# Designing a Minibinder Against SecB, Residue by Residue

The target is the preprotein translocase subunit SecB from Endozoicomonas, here bound by an 81-residue minibinder.

Target sequence: MSTDVSLSPLQTRQLLFSKVLVEPCDFPADEKIWAPGFDFKDVKIETTLEVGCKEGEEEDPRNYLVTVRILIANEQGKKAPYTVDIEAQAWIELQPVFDIDKREAIMCVNGPTVVAGAIREVVTQLTARSFYGALVLPTLRFQSGDHEG

Starting binder sequence: GLAFRLTITLVIEYSDGEARIRVVKVKVRVNDNDDDDRRRRRRFRMPITVDFDGGDAVATVELVIEYYVDDDGVVVRVSQV

Modelled complex:
Amino acid sequence: MSTDVSLSPLQTRQLLFSKVLVEPCDFPADEKIWAPGFDFKDVKIETTLEVGCKEGEEEDPRNYLVTVRILIANEQGKKAPYTVDIEAQAWIELQPVFDIDKREAIMCVNGPTVVAGAIREVVTQLTARSFYGALVLPTLRFQSGDHEG
Amino acid sequence: GLAFRLTITLVIEYSDGEARIRVVKVKVRVNDNDDDDRRRRRRFRMPITVDFDGGDAVATVELVIEYYVDDDGVVVRVSQV
Repeated sequence: MSTDVSLSPLQTRQLLFSKVLVEPCDFPADEKIWAPGFDFKDVKIETTLEVGCKEGEEEDPRNYLVTVRILIANEQGKKAPYTVDIEAQAWIELQPVFDIDKREAIMCVNGPTVVAGAIREVVTQLTARSFYGALVLPTLRFQSGDHEG
Repeated sequence: GLAFRLTITLVIEYSDGEARIRVVKVKVRVNDNDDDDRRRRRRFRMPITVDFDGGDAVATVELVIEYYVDDDGVVVRVSQV
């Protein structure tokens, strides 16, 4: 049986960054700090996600605005090599194959995963040539797919 | 504008042998122009996984989020499985 390629039921239309802050932290000169392979043990990562449905589509919602902010403030716990404060948002269209009553739940699970992935890539690229080298954020995944209950 | 907005704030932390996800805030705002939404309850599961690239520490939490609108505004309940 062959597997056909099909479009994802979620289509990202527009993704923009509203805040991008990546800044090397200060460490004592005798500490060897290197971001590749960095162990996030005891590092506090705050993630805020926001999912909203486009006004005017209340009875047949398809377009959602998904916002994710990832913050590593380094004010408590172990310091990561960089302070990170990045907020991105995307308009994401959900295909109408899903029952109207289930669309909110599907977007709340799958939408933030898309946006968080974009933030993760930007952090890696911005830090790749920075003082401590490339930082790869932990993968934050909201479970996708249809795990039937 | 937006017809509704769900906001969730998480703190993700890996400490001594365990990765953890703590829910700090869940907030829902609903546009008040739709009376049918006041009678609807929404309940869904949100499984959340954080995988630290070291491969040995994976945190998974499942949130059950329920919200509805009553006379006093939006009521939100969150439980963790």

Every structure and binding outcome below is a computed prediction; nothing was measured in the laboratory.

## Around target Glu50 and Lys41

Trial 1 combined two mutations in the starting design, the first reference: Arg5→Glu in strand 1 and Tyr67→Leu in strand 4. The pair is predicted to bind far more weakly. Arg5 had formed a salt bridge with target Glu50, while Glu5 only grazes target Val51 and Gly52. Tyr67 had hydrogen-bonded to target Glu104; Leu67 makes no lasting contact. Two negative side chains near each other, Glu5 and Glu50, probably repel, but the trial cannot divide the loss between the mutations. The reference stayed unchanged.

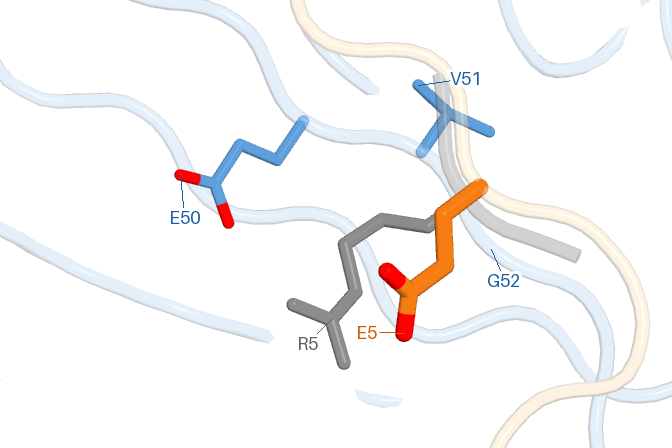
Arg5→Glu beside target Glu50, Val51 and Gly52, with the old side chain gray, the new one orange and the target's residues blue. These views use one predicted model apiece and draw its polar contacts as dashes; the text goes by what most predictions agree on, which may be fewer bonds.

Trial 2 tested Tyr14→Val, at the far end of strand 1, with Val76→Leu in strand 5. The design ranks about level with the reference, which was kept. Like Tyr14, Val14 rests against target Lys41, and its backbone still hydrogen-bonds with target Asp42. Residue 76 has no steady target contact in either form. The preserved backbone pairing may be why losing the aromatic ring cost so little.

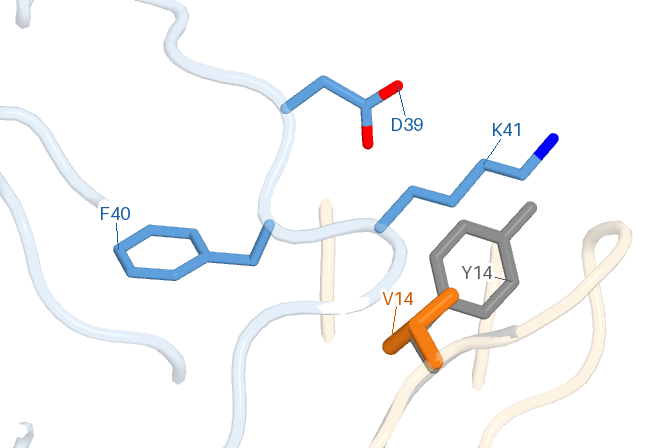
Tyr14→Val near target Asp39, Phe40 and Lys41.

## The third strand and its neighbors

Trial 3 changed three strand 3 residues: Arg42→Gln, Met46→Ser and Pro47→Gly. This version is far inferior by the score, so the reference held. Arg42 lost its salt bridge with target Glu104. Met46 had packed against target Cys108 and Phe142; Ser46 only brushes target Ala105. At position 47, the backbone hydrogen bond moved from target Gln143 to Gly145, and contact with Gln143 disappeared. The small, polar Ser46 probably fills the nonpolar area less well, though the mutations were not tested separately.

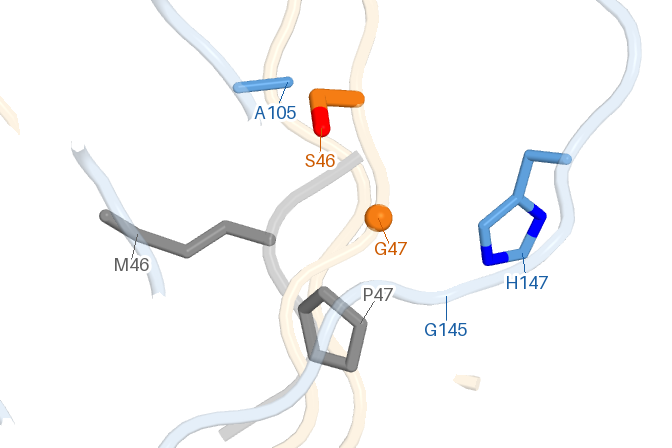
Pro47→Gly and Met46→Ser near target Ala105, Gly145 and His147, with the old binder laid onto the new pose.

Trial 4 returned to strand 1 with Thr7→Ile and Ile12→Gln. It is predicted to bind worse, and the reference remained in place. Thr7 had hydrogen-bonded to target Glu50; Ile7 touches that residue but cannot make a side-chain hydrogen bond. Gln12 kept the backbone bond with target Ile45 and added a hydrogen bond to target Thr47. A nonpolar side chain next to charged Glu50 is a plausible weakness, but the gains at position 12 show that extra contacts did not ensure a better rank.

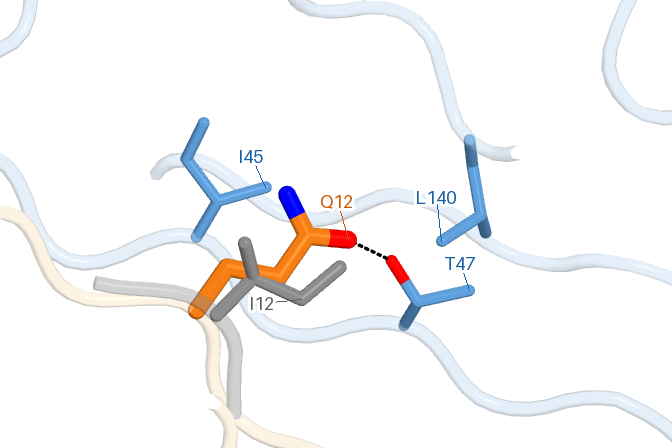
Ile12→Gln beside target Ile45, Thr47 and Leu140.

Trial 5 placed positive charges in strand 3 through Ile48→Lys and Phe52→Arg. The result falls far behind in the prediction, and the reference was retained. Ile48 had packed against target Phe142, and Phe52 against target Phe40 and Pro138. The model gave no trustworthy placement for either replacement, so their new contacts cannot be read. Swapping nonpolar side chains for charged ones probably suits these surfaces poorly.

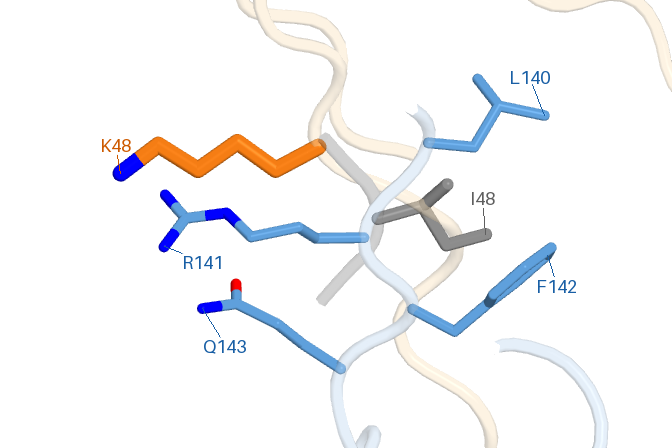
Ile48→Lys near target Leu140, Arg141, Phe142 and Gln143.

Trial 6 tried the opposite charge at the same strand position, Ile48→Glu, together with Asp34→Lys in a loop. It too ranks far lower, leaving the reference as it was. Asp34 had made only slight contact with target Glu58, whereas Ile48 had packed on target Phe142. Again the modelled binding position was too uncertain to interpret. Since Lys48 and Glu48 both appeared in failing combinations, charge of either sign is suspect there, although neither was tested alone.

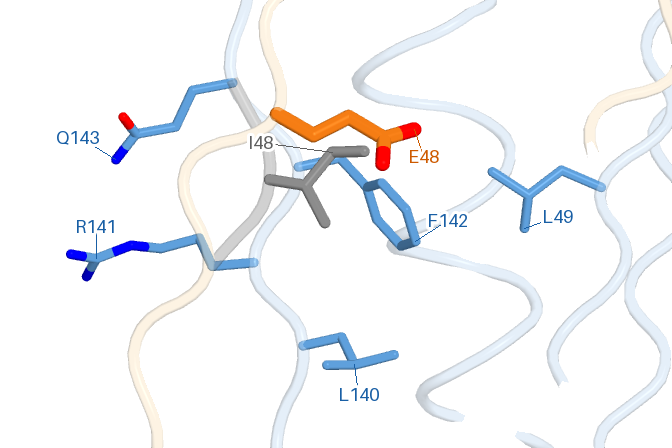
Ile48→Glu near target Leu49, Leu140, Arg141, Phe142 and Gln143.

## The first strand, from the terminus inward

Trial 7 altered the binder's beginning with Gly1→Asp and Ala3→Ile. By the score, it is neither superior nor inferior to the reference, which was not replaced. Both residues kept their backbone hydrogen bonds, position 1 with target Glu55 and position 3 with target Cys53. The larger Ile3 reached Cys53 and Glu55 as well as Glu58, but Asp1 put a negative charge near Glu55. Those effects may have offset each other.

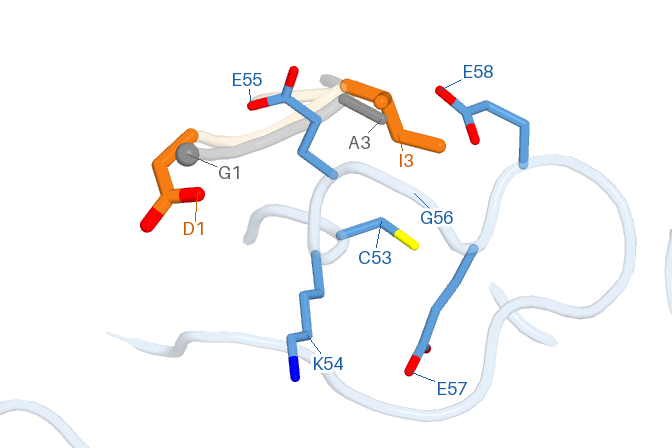
Ala3→Ile and Gly1→Asp near target Cys53, Lys54, Glu55, Gly56, Glu57 and Glu58.

Trial 8 joined Leu6→Lys with Tyr14→Phe, both in strand 1. The pair is predicted to bind far worse, and the reference went forward unchanged. Leu6 had packed on target Cys108 while its backbone bonded with target Val51; Tyr14 had held target Lys41 and Asp42. No dependable arrangement was predicted for the mutant. Because Val14 had been tolerated in another pair, Lys6 draws more suspicion, possibly because it carries charge into a nonpolar contact.

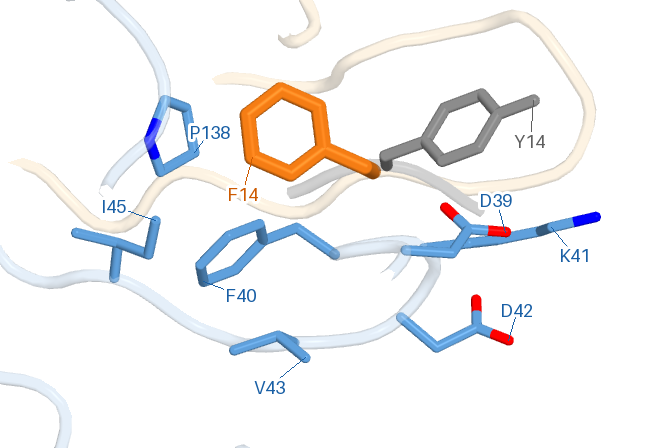
Tyr14→Phe near target Asp39, Phe40, Lys41, Asp42, Val43, Ile45 and Pro138.

Trial 9 brought together Thr7→Val in strand 1, Arg40→Thr in a loop and Phe52→Leu in strand 3. It comes out behind in the prediction, so the reference stood. Val7 touches target Glu50 without Thr7's hydrogen bond. Leu52 still packs on target Pro138 but no longer on Phe40, and residue 40 had no steady contact before or after. As with Ile7, a nonpolar side chain beside Glu50 may be a poor match, although the smaller Leu52 could also have contributed.

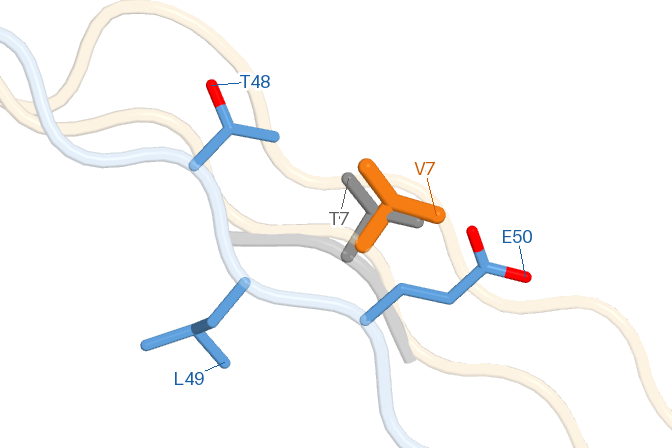
Thr7→Val beside target Thr48, Leu49 and Glu50.

Trial 10 paired Leu10→Arg in strand 1 with Asp34→Gln in a loop. The combination ranks far lower, and the reference was kept. Arg10 preserved the backbone hydrogen bond with target Thr47, while Gln34 lost only a faint contact with target Glu58. Elsewhere, Leu6 no longer packed on target Cys108, and Asp53 lost its salt bridge with target Arg120. These contacts do not fully account for so large a drop.

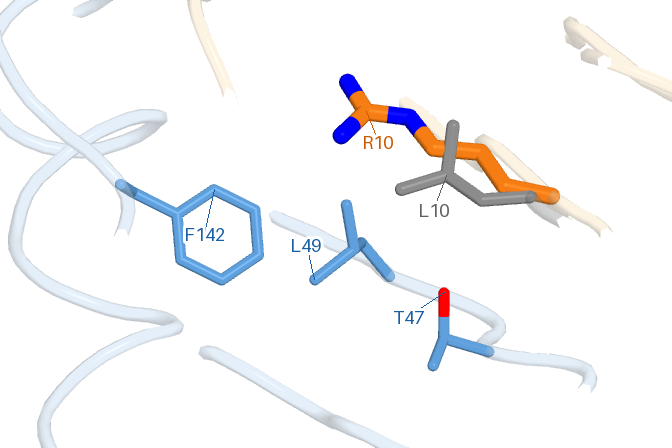
Leu10→Arg near target Thr47, Leu49 and Phe142.

Trial 11 combined Gly1→Glu at the terminus with Val50→Ile in strand 3. No meaningful change in binding is predicted, and the reference carried on. Glu1 retained the backbone hydrogen bond with target Glu55. Ile50 settled against target Leu140, where Val50 had made only light contact. The extra nonpolar bulk appears compatible with this spot, but it brought no clear benefit in this pair.

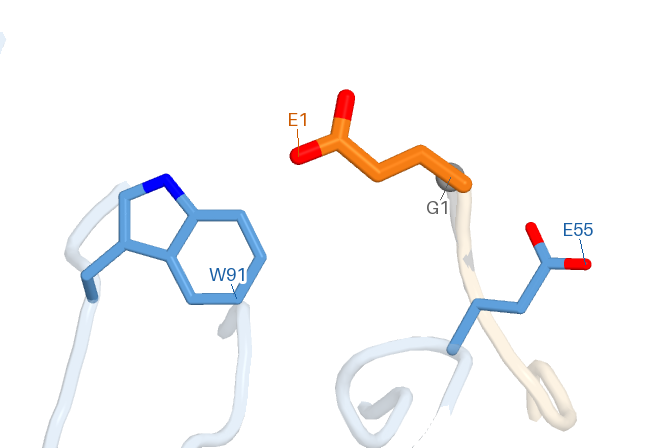
Gly1→Glu near target Glu55 and Trp91.

Trial 12 changed three strand 1 residues: Phe4→Leu, Arg5→Glu and Ile8→Leu. The triple mutant is inferior by the score, and the reference was not updated. Leu4 still packs on target Glu104 but lost the backbone hydrogen bond and packing with target Cys53. Glu5 gave up the salt bridge with target Glu50, while Leu8 kept its contacts with target Leu49. Repulsion between Glu5 and Glu50 is again a reasonable suspect, with Leu4 another possible contributor.

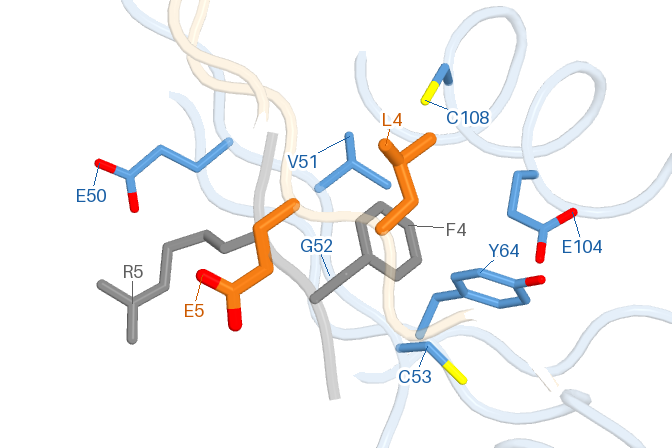
Phe4→Leu and Arg5→Glu near target Glu50, Val51, Gly52, Cys53, Tyr64, Glu104 and Cys108.

## The third strand and the loop after it

Trial 13 paired Pro47→Thr in strand 3 with Asp53→Glu in the following loop. It is predicted to bind more tightly and became the new reference. Thr47 kept both the backbone hydrogen bond and the packing with target Gln143. Glu53 kept the salt bridge with target Arg120, as expected from its unchanged charge. Since the main contacts were preserved rather than expanded, they do not clearly explain the gain.

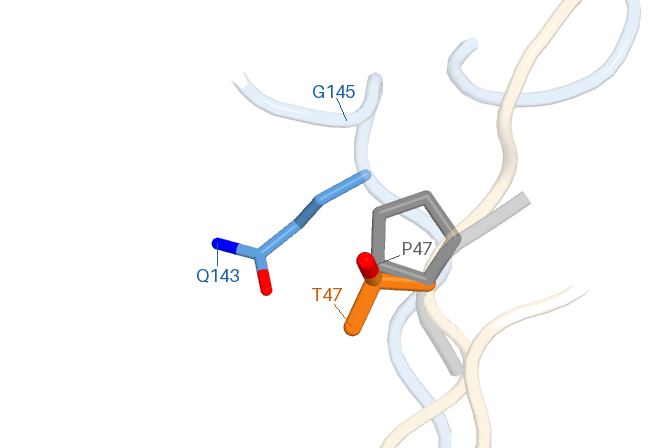
Pro47→Thr beside target Gln143 and Gly145.

Trial 14 added Thr7→Tyr and Tyr14→Gln, both in strand 1, to that reference. The two designs rank about the same, so the reference did not change. Tyr7 packs on target Glu50, which Thr7 had touched only lightly. Gln14 retained contact with target Phe40 and Lys41 and the backbone bond with Asp42. Nearby, however, binder Ser15 lost its hydrogen bond to Asp42, which may have offset the added packing.

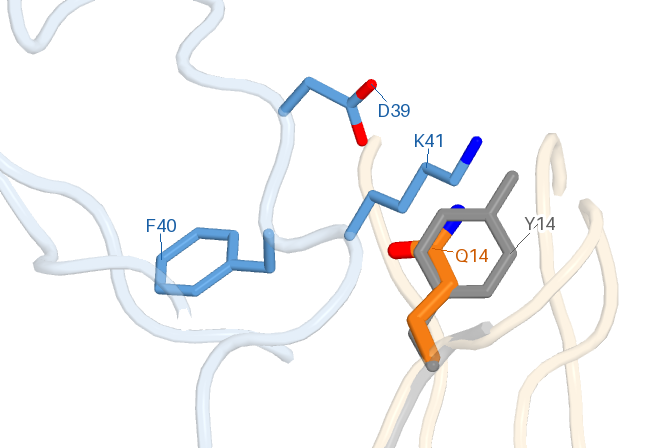
Tyr14→Gln near target Asp39, Phe40 and Lys41.

Trial 15 introduced Thr49→Val in strand 3 and Gly55→Asn in the nearby loop. This design comes out ahead in the prediction and replaced the reference. Val49 kept the backbone hydrogen bond with target Arg141 and gained packing against it. Asn55 formed a hydrogen bond to target Asp39, where Gly55 had no steady contact. Asn's polar side chain offers a plausible reason for part of the gain, but Val49 may matter too.

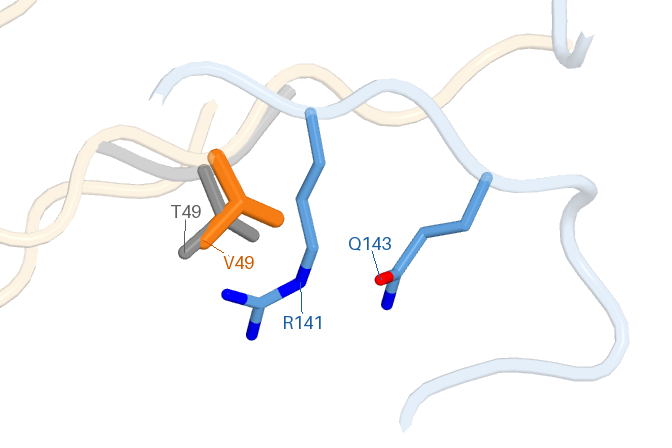
Thr49→Val beside target Arg141 and Gln143.

## The first strand near target Cys53

Trial 16 combined Phe4→Arg and Arg5→Ser in strand 1 with Gly54→Ala in a loop. It ranks higher than the reference and took its place. Arg4 kept the backbone hydrogen bond with target Cys53 and packed there instead of on Glu104. Ser5 exchanged a salt bridge with target Glu50 for a hydrogen bond, and Ala54 lightly touches target Gly37 and Phe38. Ser5's small polar side chain seems able to suit Glu50 without a positive charge, though the gain cannot be assigned to any one mutation.

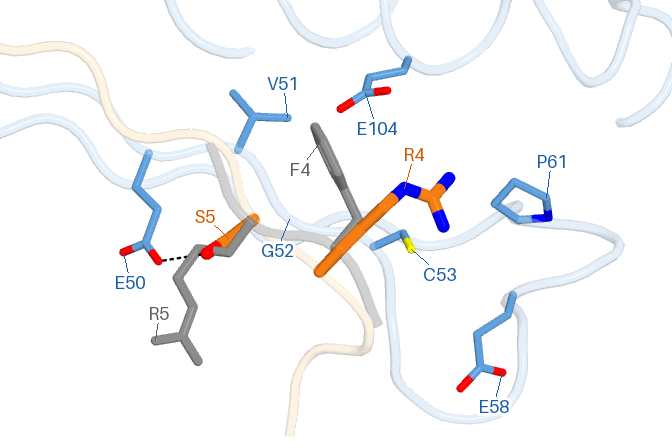
Phe4→Arg and Arg5→Ser near target Glu50, Val51, Gly52, Cys53, Glu58, Pro61 and Glu104.

This last design is the best overall, with predicted binding far better than that of the starting design.

Best binder sequence: GLARSLTITLVIEYSDGEARIRVVKVKVRVNDNDDDDRRRRRRFRMTIVVDFEANDAVATVELVIEYYVDDDGVVVRVSQV

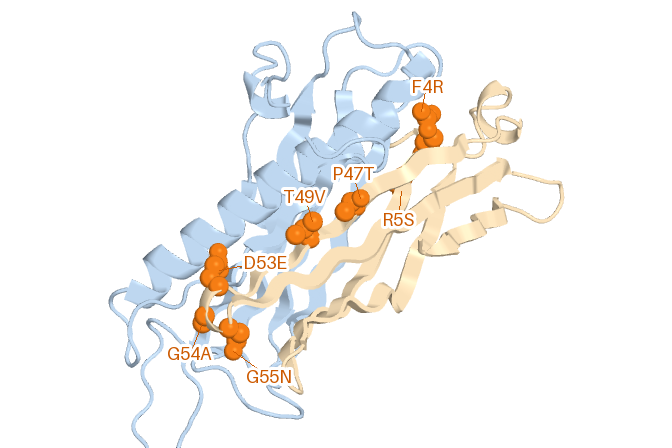
The whole final complex, with the target pale blue, the binder pale orange and the side chains that differ from the start shown as orange spheres.

## What this target wants from a binder

The predictions favor two binder strands that keep their backbone pairing: strand 1 along target residues 45 to 53, and strand 3 along target residues 139 to 145. Between them, nonpolar side chains at Phe44, Met46, Ile48 and Phe52 cover target Cys108, Phe142, Phe40 and Pro138. Charge at position 48 is best avoided, as is Lys6, though both warnings come from combined mutations.

Near target Glu50, position 5 appears to favor Arg or the small, polar Ser over Glu. Position 7 seems better served by Thr or Tyr than by Ile or Val. Position 14 is more forgiving: Val and Gln both held level, while Phe was tried only alongside Lys6.

At the edges, an acidic residue at 53 suits target Arg120, Asn55 can reach Asp39, and Tyr67 can hydrogen-bond to Glu104. Thr47, Val49 and Arg4 belong to improved combinations, but their separate contributions remain unknown.